Engineer: The target is the dinitrogenase iron-molybdenum cofactor biosynthesis domain-containing protein, from Bacteria. The starting binder, a nanobody, is the first reference, and each chain is numbered sequentially.
Target sequence: MKVAIPIFGPRVSPRFDYAPGLLLFKLEDGKVVESEKFSLQAWDRLQRMQKLHDLGVQTLICGGIDGHSARILSDSGIRVIAWVAGEAEEAMRCFLRGKLRPGVELCPRCRRGQRRGRRFPWE
Starting binder sequence: QVQLVESGGGLVQPGGSLRLSCAASGFTVRTSNMGWFRQDPGKEREFVAALSDDVGLIAYADSVKGRFTISRDNAKNTLYLQMNNPKPEDTAVYYCARSRKGIWSYRVSAYLYWGQGTQVTVSS

Predicted structure:
Amino acid sequence: MKVAIPIFGPRVSPRFDYAPGLLLFKLEDGKVVESEKFSLQAWDRLQRMQKLHDLGVQTLICGGIDGHSARILSDSGIRVIAWVAGEAEEAMRCFLRGKLRPGVELCPRCRRGQRRGRRFPWE
Amino acid sequence: QVQLVESGGGLVQPGGSLRLSCAASGFTVRTSNMGWFRQDPGKEREFVAALSDDVGLIAYADSVKGRFTISRDNAKNTLYLQMNNPKPEDTAVYYCARSRKGIWSYRVSAYLYWGQGTQVTVSS
């Protein structure tokens, strides 16, 4: 299964149309086995949508997207999870757990704020 | 020229710990997708752990999950593999590797640059 996330640096891009980059994730047995980063800076909206189709994307996780673009993608068989805000890695983790929904603002480190003897070295 | 130099291998007791280091030159570890692989004599290299560039993706082989930790020190341009609670089946030559630009992967074929390897032996 292939999942794509338009990105700005490490974060889900706030806008689909202007995202400078794209992460493409390849999933096997519910796990990410590979990802590839693409530059989108030279591409207009239609070229971006064609690229998603050509890559075989099945799910798009994105920030802001206009209704026309979302409809075209959905009509072509791409599941669109829009208006996601936060880090792309976190969005992908939430998706894998079946908990990612449209309009969610990802809570970076909510559980770390609880201080239950857990430490994460990645901060 | 791109170079990767592993160190820190050796003999370790089961239940102990060992930290492997991979000193990199000719490129920046922080902006690279890197991994650790291991190989038994006569077998294919197998995936151990992978760390993405600054996007933050990390993965482990199921056999090492919870025991090994991949990390990096950007100031030293060095990748690490912390091996806690090693088992005899972890005995292998361990390799540090850098993937093709833009690719984070479990697959050996995604990796273009490799170190010389460092032997880890877990005694019984």
Every structure and effect we discuss is computed; no laboratory binding measurement stands behind any of it.

Engineer: The first variant combines G56N in CDR2 with A110K in CDR3. What happens?

Analyst: Predicted binding is essentially unchanged, so the reference stays. G56 lies lightly against the target's E89, and N56 adds only a light touch on E87. A110 has no steady partner, while K110 just grazes the target's E34. Perhaps the new lysine sits too loosely here to exploit that opposite charge.

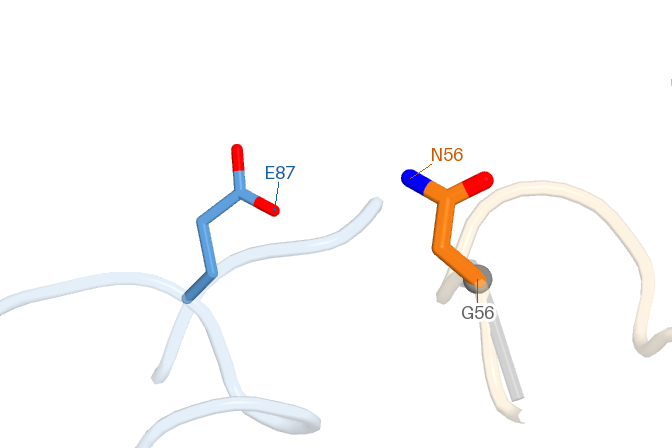
Close-up of the binder's G56N near the target's E87, with the old side chain gray, the new one orange and the target blue. Only one of the repeated predictions is pictured each time, with dashes for its possible hydrogen bonds; the discussion ignores those that don't recur across predictions.

Engineer: Next, from the same reference: L57F in CDR2, with G102S and R107H in CDR3.

Analyst: Predicted binding is weaker, and the reference stands. In it, L57 rests against the target's F25 and E89, G102 pairs backbone to backbone with K37, and R107 forms a salt bridge with E28. The variant has no reliable modelled pose, so its new contacts can't be read. One likely factor is that histidine carries less positive charge than arginine opposite E28.

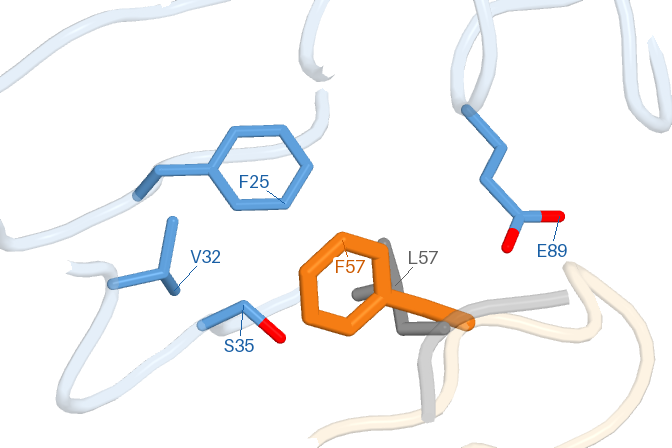
Close-up of the binder's L57F with the target's F25, V32, S35 and E89.

Engineer: What do D54I and L57V in CDR2 do alongside Y106F in CDR3?

Analyst: They leave predicted binding much weaker, and none is kept. D54 sits loosely by the target's P10 and K37. Y106 does more: its side chain hydrogen-bonds to the backbone of V32, its backbone pairs with V33, and it lies against V33. No dependable pose emerges for the variant. Phenylalanine lacks tyrosine's hydroxyl, so losing the V32 bond may contribute, though the three replacements can't be separated.

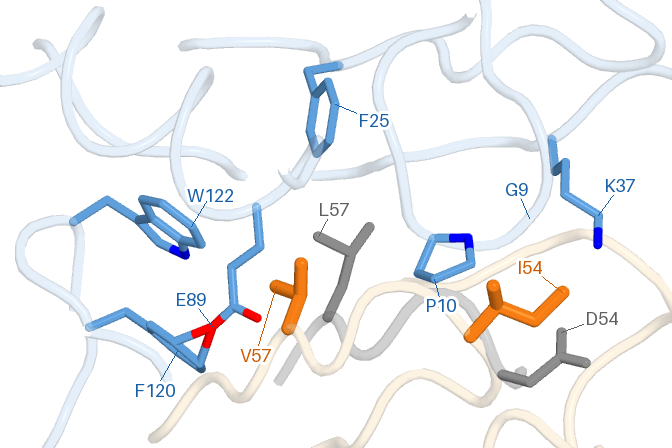
Close-up of the binder's L57V and D54I with the target's G9, P10, F25, K37, E89, F120 and W122.

Engineer: Now three CDR3 replacements together: G102Q, S105K and Y106F.

Analyst: Much weaker predicted binding again; the reference is unchanged. S105 hydrogen-bonds to the target's E34 and rests against it, between the backbone pairings of G102 with K37 and Y106 with V33. The model can't place the variant reliably. K105 could in principle attract E34, so charge alone doesn't explain the loss; the missing tyrosine hydroxyl may again matter.

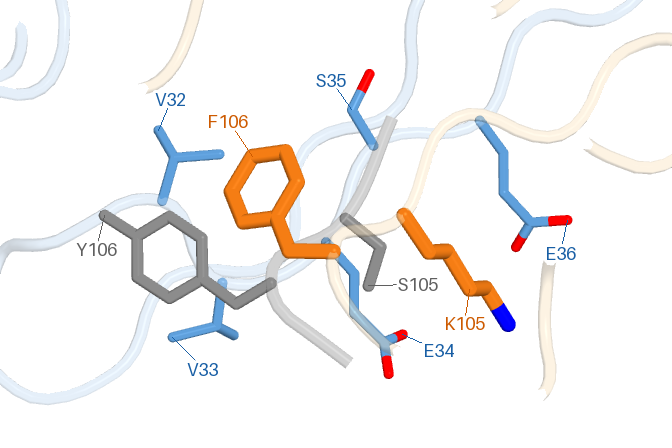
Close-up of the binder's Y106F and S105K with the target's V32, V33, E34, S35 and E36.

Engineer: How does the reference respond to D53L and L57P in CDR2 plus Y106R in CDR3?

Analyst: Hardly at all: predicted binding stays level, and nothing is carried forward. D53 has a salt bridge with the target's K37, which uncharged L53 can't make. P57 loses F25 and only brushes E89. R106, however, retains all of Y106's contacts with V32 and V33, which may help offset those losses.

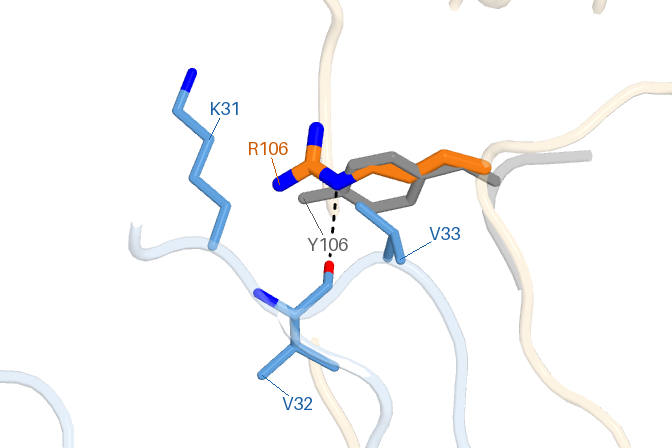
Close-up of the binder's Y106R with the target's K31, V32 and V33.

Engineer: The next variant has V55G in CDR2, with Y106I and V108E in CDR3.

Analyst: Predicted binding is far stronger, so all three replacements enter the new reference. On paper, contacts are lost: G55 gives up V55's packing against the target's L23, and I106 drops the side-chain bond to V32. I106 does keep its backbone pairing and packing with V33, where a greasy side chain plausibly suits a greasy neighbor. E108, like V108, has no steady contact, and the binder's D54 now sits near the like-charged E89. The contacts don't explain so large a gain, nor which replacement drives it.

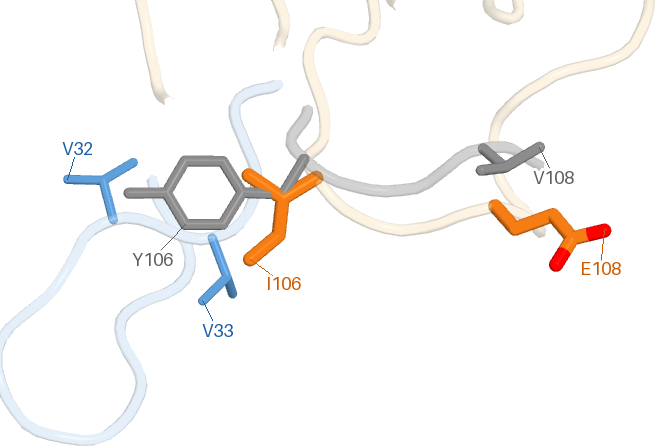
Close-up of the binder's Y106I and V108E with the target's V32 and V33.

Engineer: From this new reference, what follows from A59Y in CDR2 and I106R in CDR3?

Analyst: Much weaker predicted binding, so I106 and A59 remain. Yet contacts increase: Y59 reaches the target's V32, which A59 doesn't, and R106 keeps the V33 contacts while adding a side-chain bond to V32's backbone. The contacts offer no explanation. One possibility is a cost to placing charged arginine beside greasy V33, a cost the earlier tyrosine-to-arginine variant could have masked.

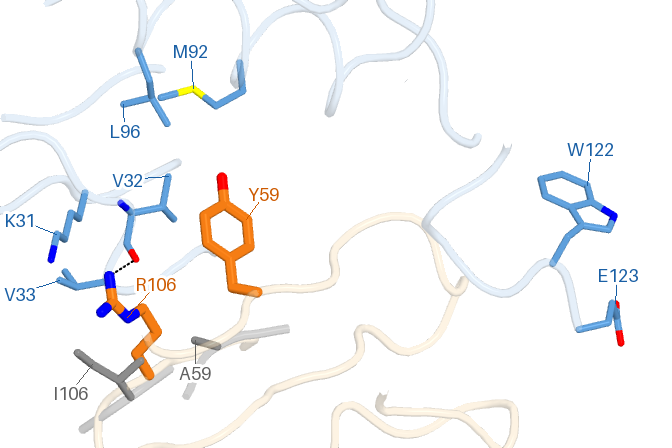
Close-up of the binder's I106R and A59Y with the target's K31, V32, V33, M92, L96, W122 and E123.

Engineer: And G56I with L57I in CDR2, plus S105G in CDR3?

Analyst: Predicted binding is much weaker; the reference holds. I56 trades a light touch on E89 for packing against the target's P10, and I57 keeps L57's contact with F25. At 105, glycine has no side chain to hydrogen-bond with E34, a probable part of the loss, and only grazes V33 and E34. The whole pose also shifts, moving D54 away from E89.

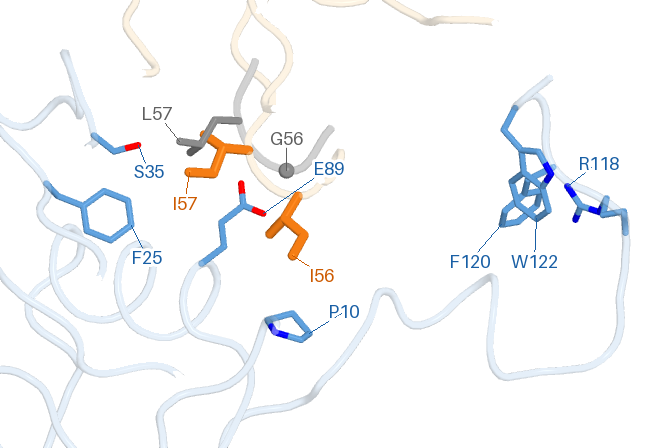
Close-up of the binder's L57I and G56I with the target's P10, F25, S35, E89, R118, F120 and W122.

Engineer: Three more in CDR3: G102P, W104F and S105M.

Analyst: These make predicted binding much weaker, and all are dropped. W104 lies across the target's V32, E34 and S35 and pairs by backbone with S35, flanked by G102's pairing with K37 and S105's bond to E34. The variant yields no trustworthy pose. Phenylalanine is smaller than tryptophan and probably covers less of this strand, but the other two changes may matter as much.

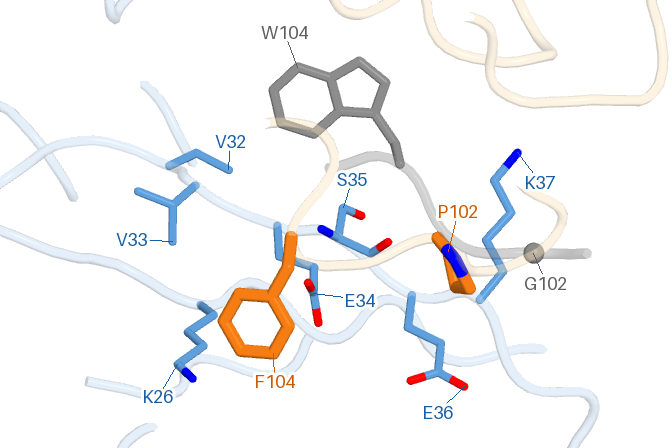
Close-up of the binder's W104F and G102P, the variant laid onto the earlier design's pose, with the target's K26, V32, V33, E34, S35, E36 and K37.

Engineer: What if L57N in CDR2 is paired with S105G in CDR3?

Analyst: Predicted binding drops to much weaker, and the reference stays. N57 exchanges L57's packing on the target's F25 for a hydrogen bond to E89, while G105 loses the bond to E34. Two neighbors suffer too: D53 loses its salt bridge with K37, and W104 its contact with E34. A polar asparagine is probably a poor substitute for leucine beside aromatic F25.

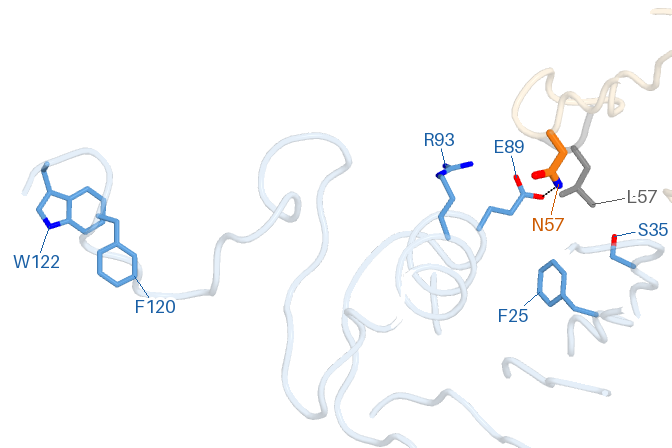
Close-up of the binder's L57N with the target's F25, S35, E89, R93, F120 and W122.

Engineer: Consider G102N and A110K, both in CDR3.

Analyst: Predicted binding is stronger, and both replacements join the reference. N102 preserves G102's backbone pairing with the target's K37 and adds side-chain packing against it. K110 turns A110's faint touch on E34 into close packing and a salt bridge. Opposite charges plausibly help at 110, though the first variant shows that this lysine doesn't always engage, and the two effects aren't isolated.

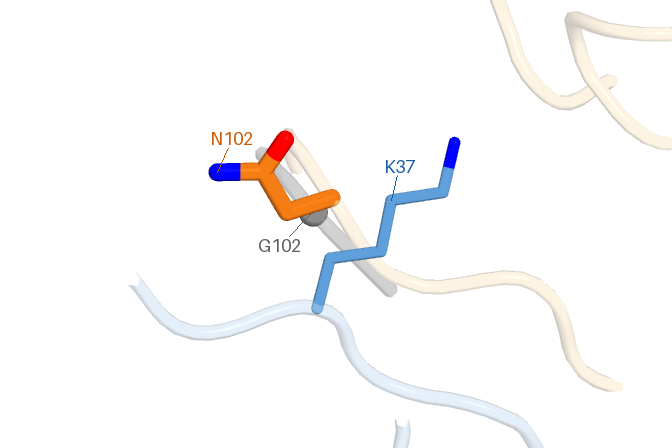
Close-up of the binder's G102N with the target's K37.

Engineer: On the updated reference, how do G56T, L57S and S105I fare?

Analyst: Poorly: predicted binding is much weaker, and none is adopted. The reference has G56 lightly touching the target's E89 and R93, L57 against F25, and S105 bonded to E34. The variant's pose is too uncertain to show what replaces them. Isoleucine can't offer E34 a side-chain hydrogen bond, which may be one cause.

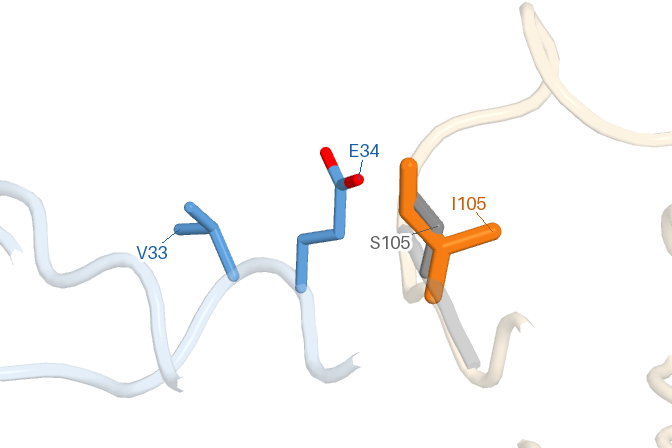
Close-up of the binder's S105I with the target's V33 and E34.

Engineer: Next come D53I in CDR2 and S105R with R107H in CDR3.

Analyst: Much weaker predicted binding, so the reference is kept. R105 does gain a salt bridge with the target's E34 in place of S105's hydrogen bond. But I53 loses the one with K37, and H107 swaps R107's salt bridge with E28 for light touches on E28 and V33. W104 also leaves V33, and K110 no longer packs against E34. Losing two charge pairs for one gained probably hurts.

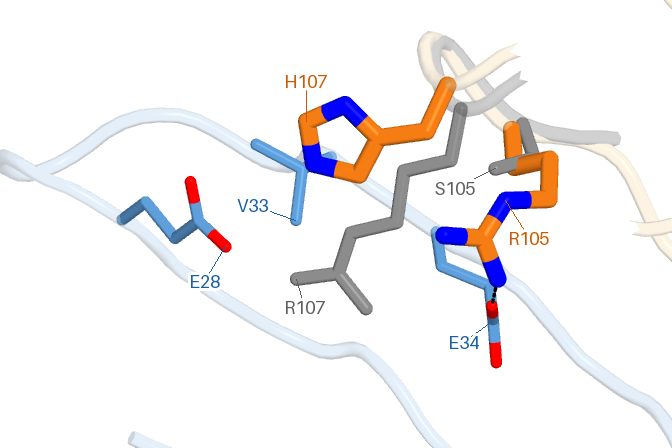
Close-up of the binder's S105R and R107H, the old binder laid onto the new pose, with the target's E28, V33 and E34.

Engineer: What about G56E in CDR2 with I106A in CDR3?

Analyst: Predicted binding is again much weaker, and neither is retained. E56 brings a negative charge close to the target's E89, where repulsion is likely. A106 keeps the backbone pairing with V33 but not I106's side-chain packing. L57 loses F25, and W104 loses V33 and S35; a new hydrogen bond from I58's backbone to W122 doesn't make up for this.

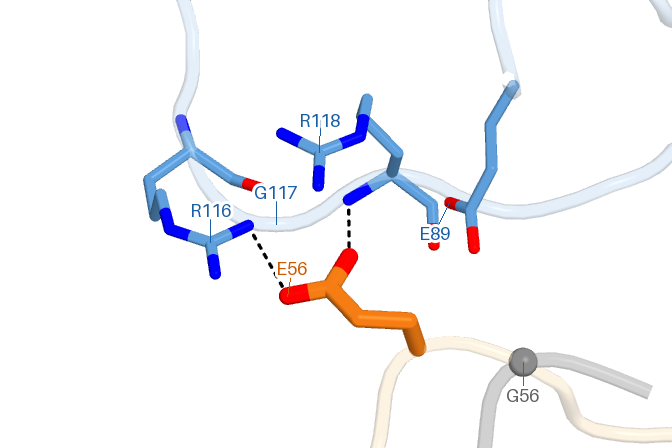
Close-up of the binder's G56E with the target's E89, R116, G117 and R118.

Engineer: Does anything change with G56N in CDR2 and I103L in CDR3?

Analyst: Not noticeably; predicted binding is on a par with the reference, which stays. N56 packs against the target's E89, and the binder's R100 gains a salt bridge with E36. Against that, L103 keeps I103's contact with E36 but loses E34, and L57 loses F25. Gains and losses may simply balance, as leucine and isoleucine are alike in size and greasiness.

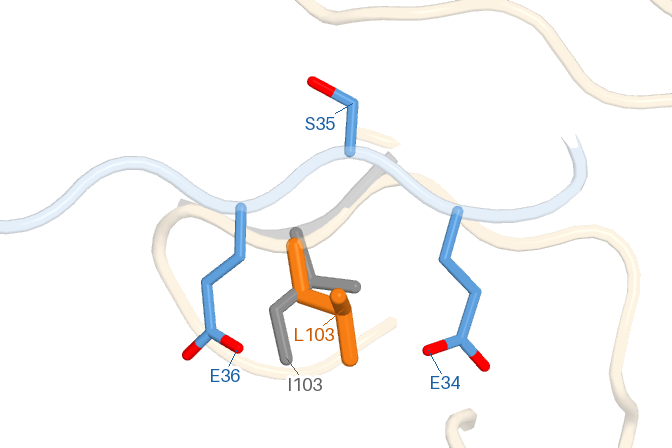
Close-up of the binder's I103L with the target's E34, S35 and E36.

Engineer: Then two histidines: L57H in CDR2 and K110H in CDR3.

Analyst: Predicted binding is weaker, and the reference stands. H57 moves from the target's F25 to V32. H110 still packs against E34 and hydrogen-bonds to it, but K110's salt bridge is gone, and W104 loses its packing on S35. Histidine's weaker positive charge is a reasonable partial explanation.

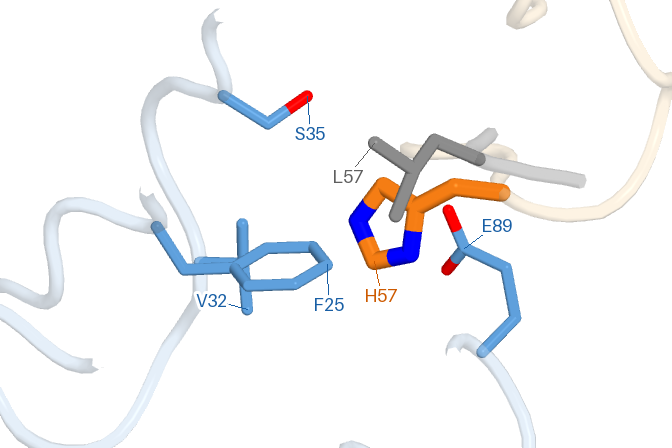
Close-up of the binder's L57H with the target's F25, V32, S35 and E89.

Engineer: How about S105T and I106F, side by side in CDR3?

Analyst: Much weaker predicted binding, and neither is kept. The contacts scarcely show why: T105 retains the hydrogen bond and packing with the target's E34, and F106 retains the backbone pairing and packing with V33. Only K110's packing on E34 disappears. Phenylalanine is bulkier than isoleucine and may fit less well, but that is a guess.

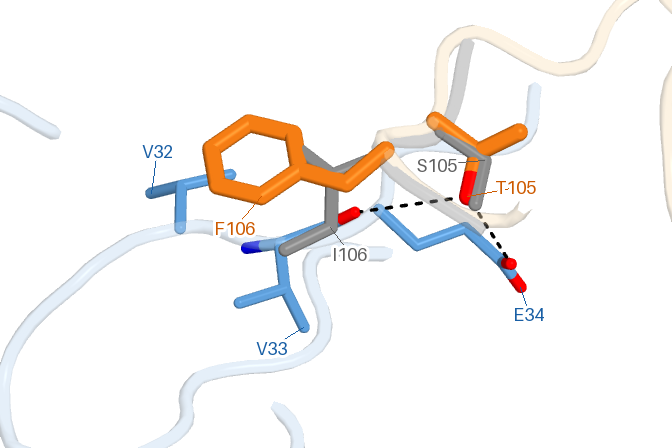
Close-up of the binder's S105T and I106F with the target's V32, V33 and E34.

Engineer: And G56D in CDR2 with I103N and W104L in CDR3?

Analyst: Predicted binding is much weaker, so the reference is untouched. It has I103 against the target's E34 and E36, and W104 spread over V32, V33, E34 and S35 with a backbone pairing to S35. No credible pose comes out for the variant. Leucine is smaller than tryptophan and not aromatic, so it probably can't cover as much.

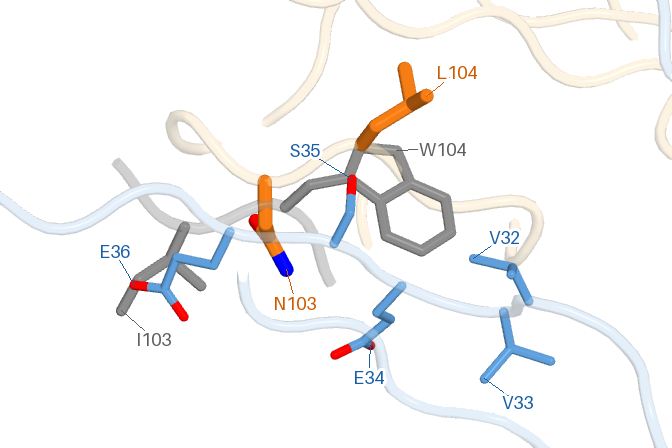
Close-up of the binder's W104L and I103N with the target's V32, V33, E34, S35 and E36.

Engineer: Which design is the overall best?

Analyst: The current reference, predicted to bind far more strongly than the start. It carries V55G, G102N, Y106I, V108E and A110K.
Final binder sequence: QVQLVESGGGLVQPGGSLRLSCAASGFTVRTSNMGWFRQDPGKEREFVAALSDDGGLIAYADSVKGRFTISRDNAKNTLYLQMNNPKPEDTAVYYCARSRKNIWSIRESKYLYWGQGTQVTVSS

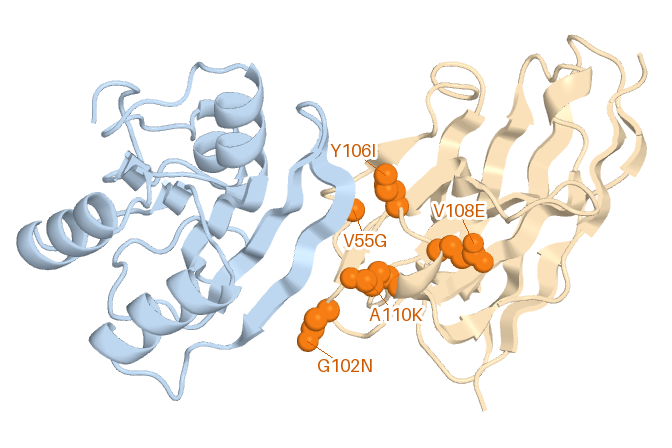
The whole final complex, with the target pale blue, the binder pale orange and the side chains that differ from the start as orange spheres.

Engineer: What does this target want from a binder?

Analyst: The predictions favor a CDR3 that runs along the target's V32–K37 strand, with backbone pairings from 102, 104 and 106. W104 should stay a broad aromatic; F and L appear only in much weaker variants. At 105, serine is preferred, since every substitute tried, even threonine, comes with a large loss. At 106, isoleucine looks best, while F, A and R each appear in much weaker variants, though R is neutral in one other. Position 103 wants a greasy side chain, I or L.

Charge should complement the target: R107 faces E28, K110 faces E34, and D53 faces K37, although losing D53 is tolerated once. N102 adds contact with K37. In CDR2, L57 suits F25; proline passes in one combination, but the other substitutes all accompany losses. Position 56 accepts G or N, while acidic residues near E89 are best avoided.

Most of these replacements were modelled in groups, so single-position lessons remain tentative, and the benefit of V55G and V108E is unexplained.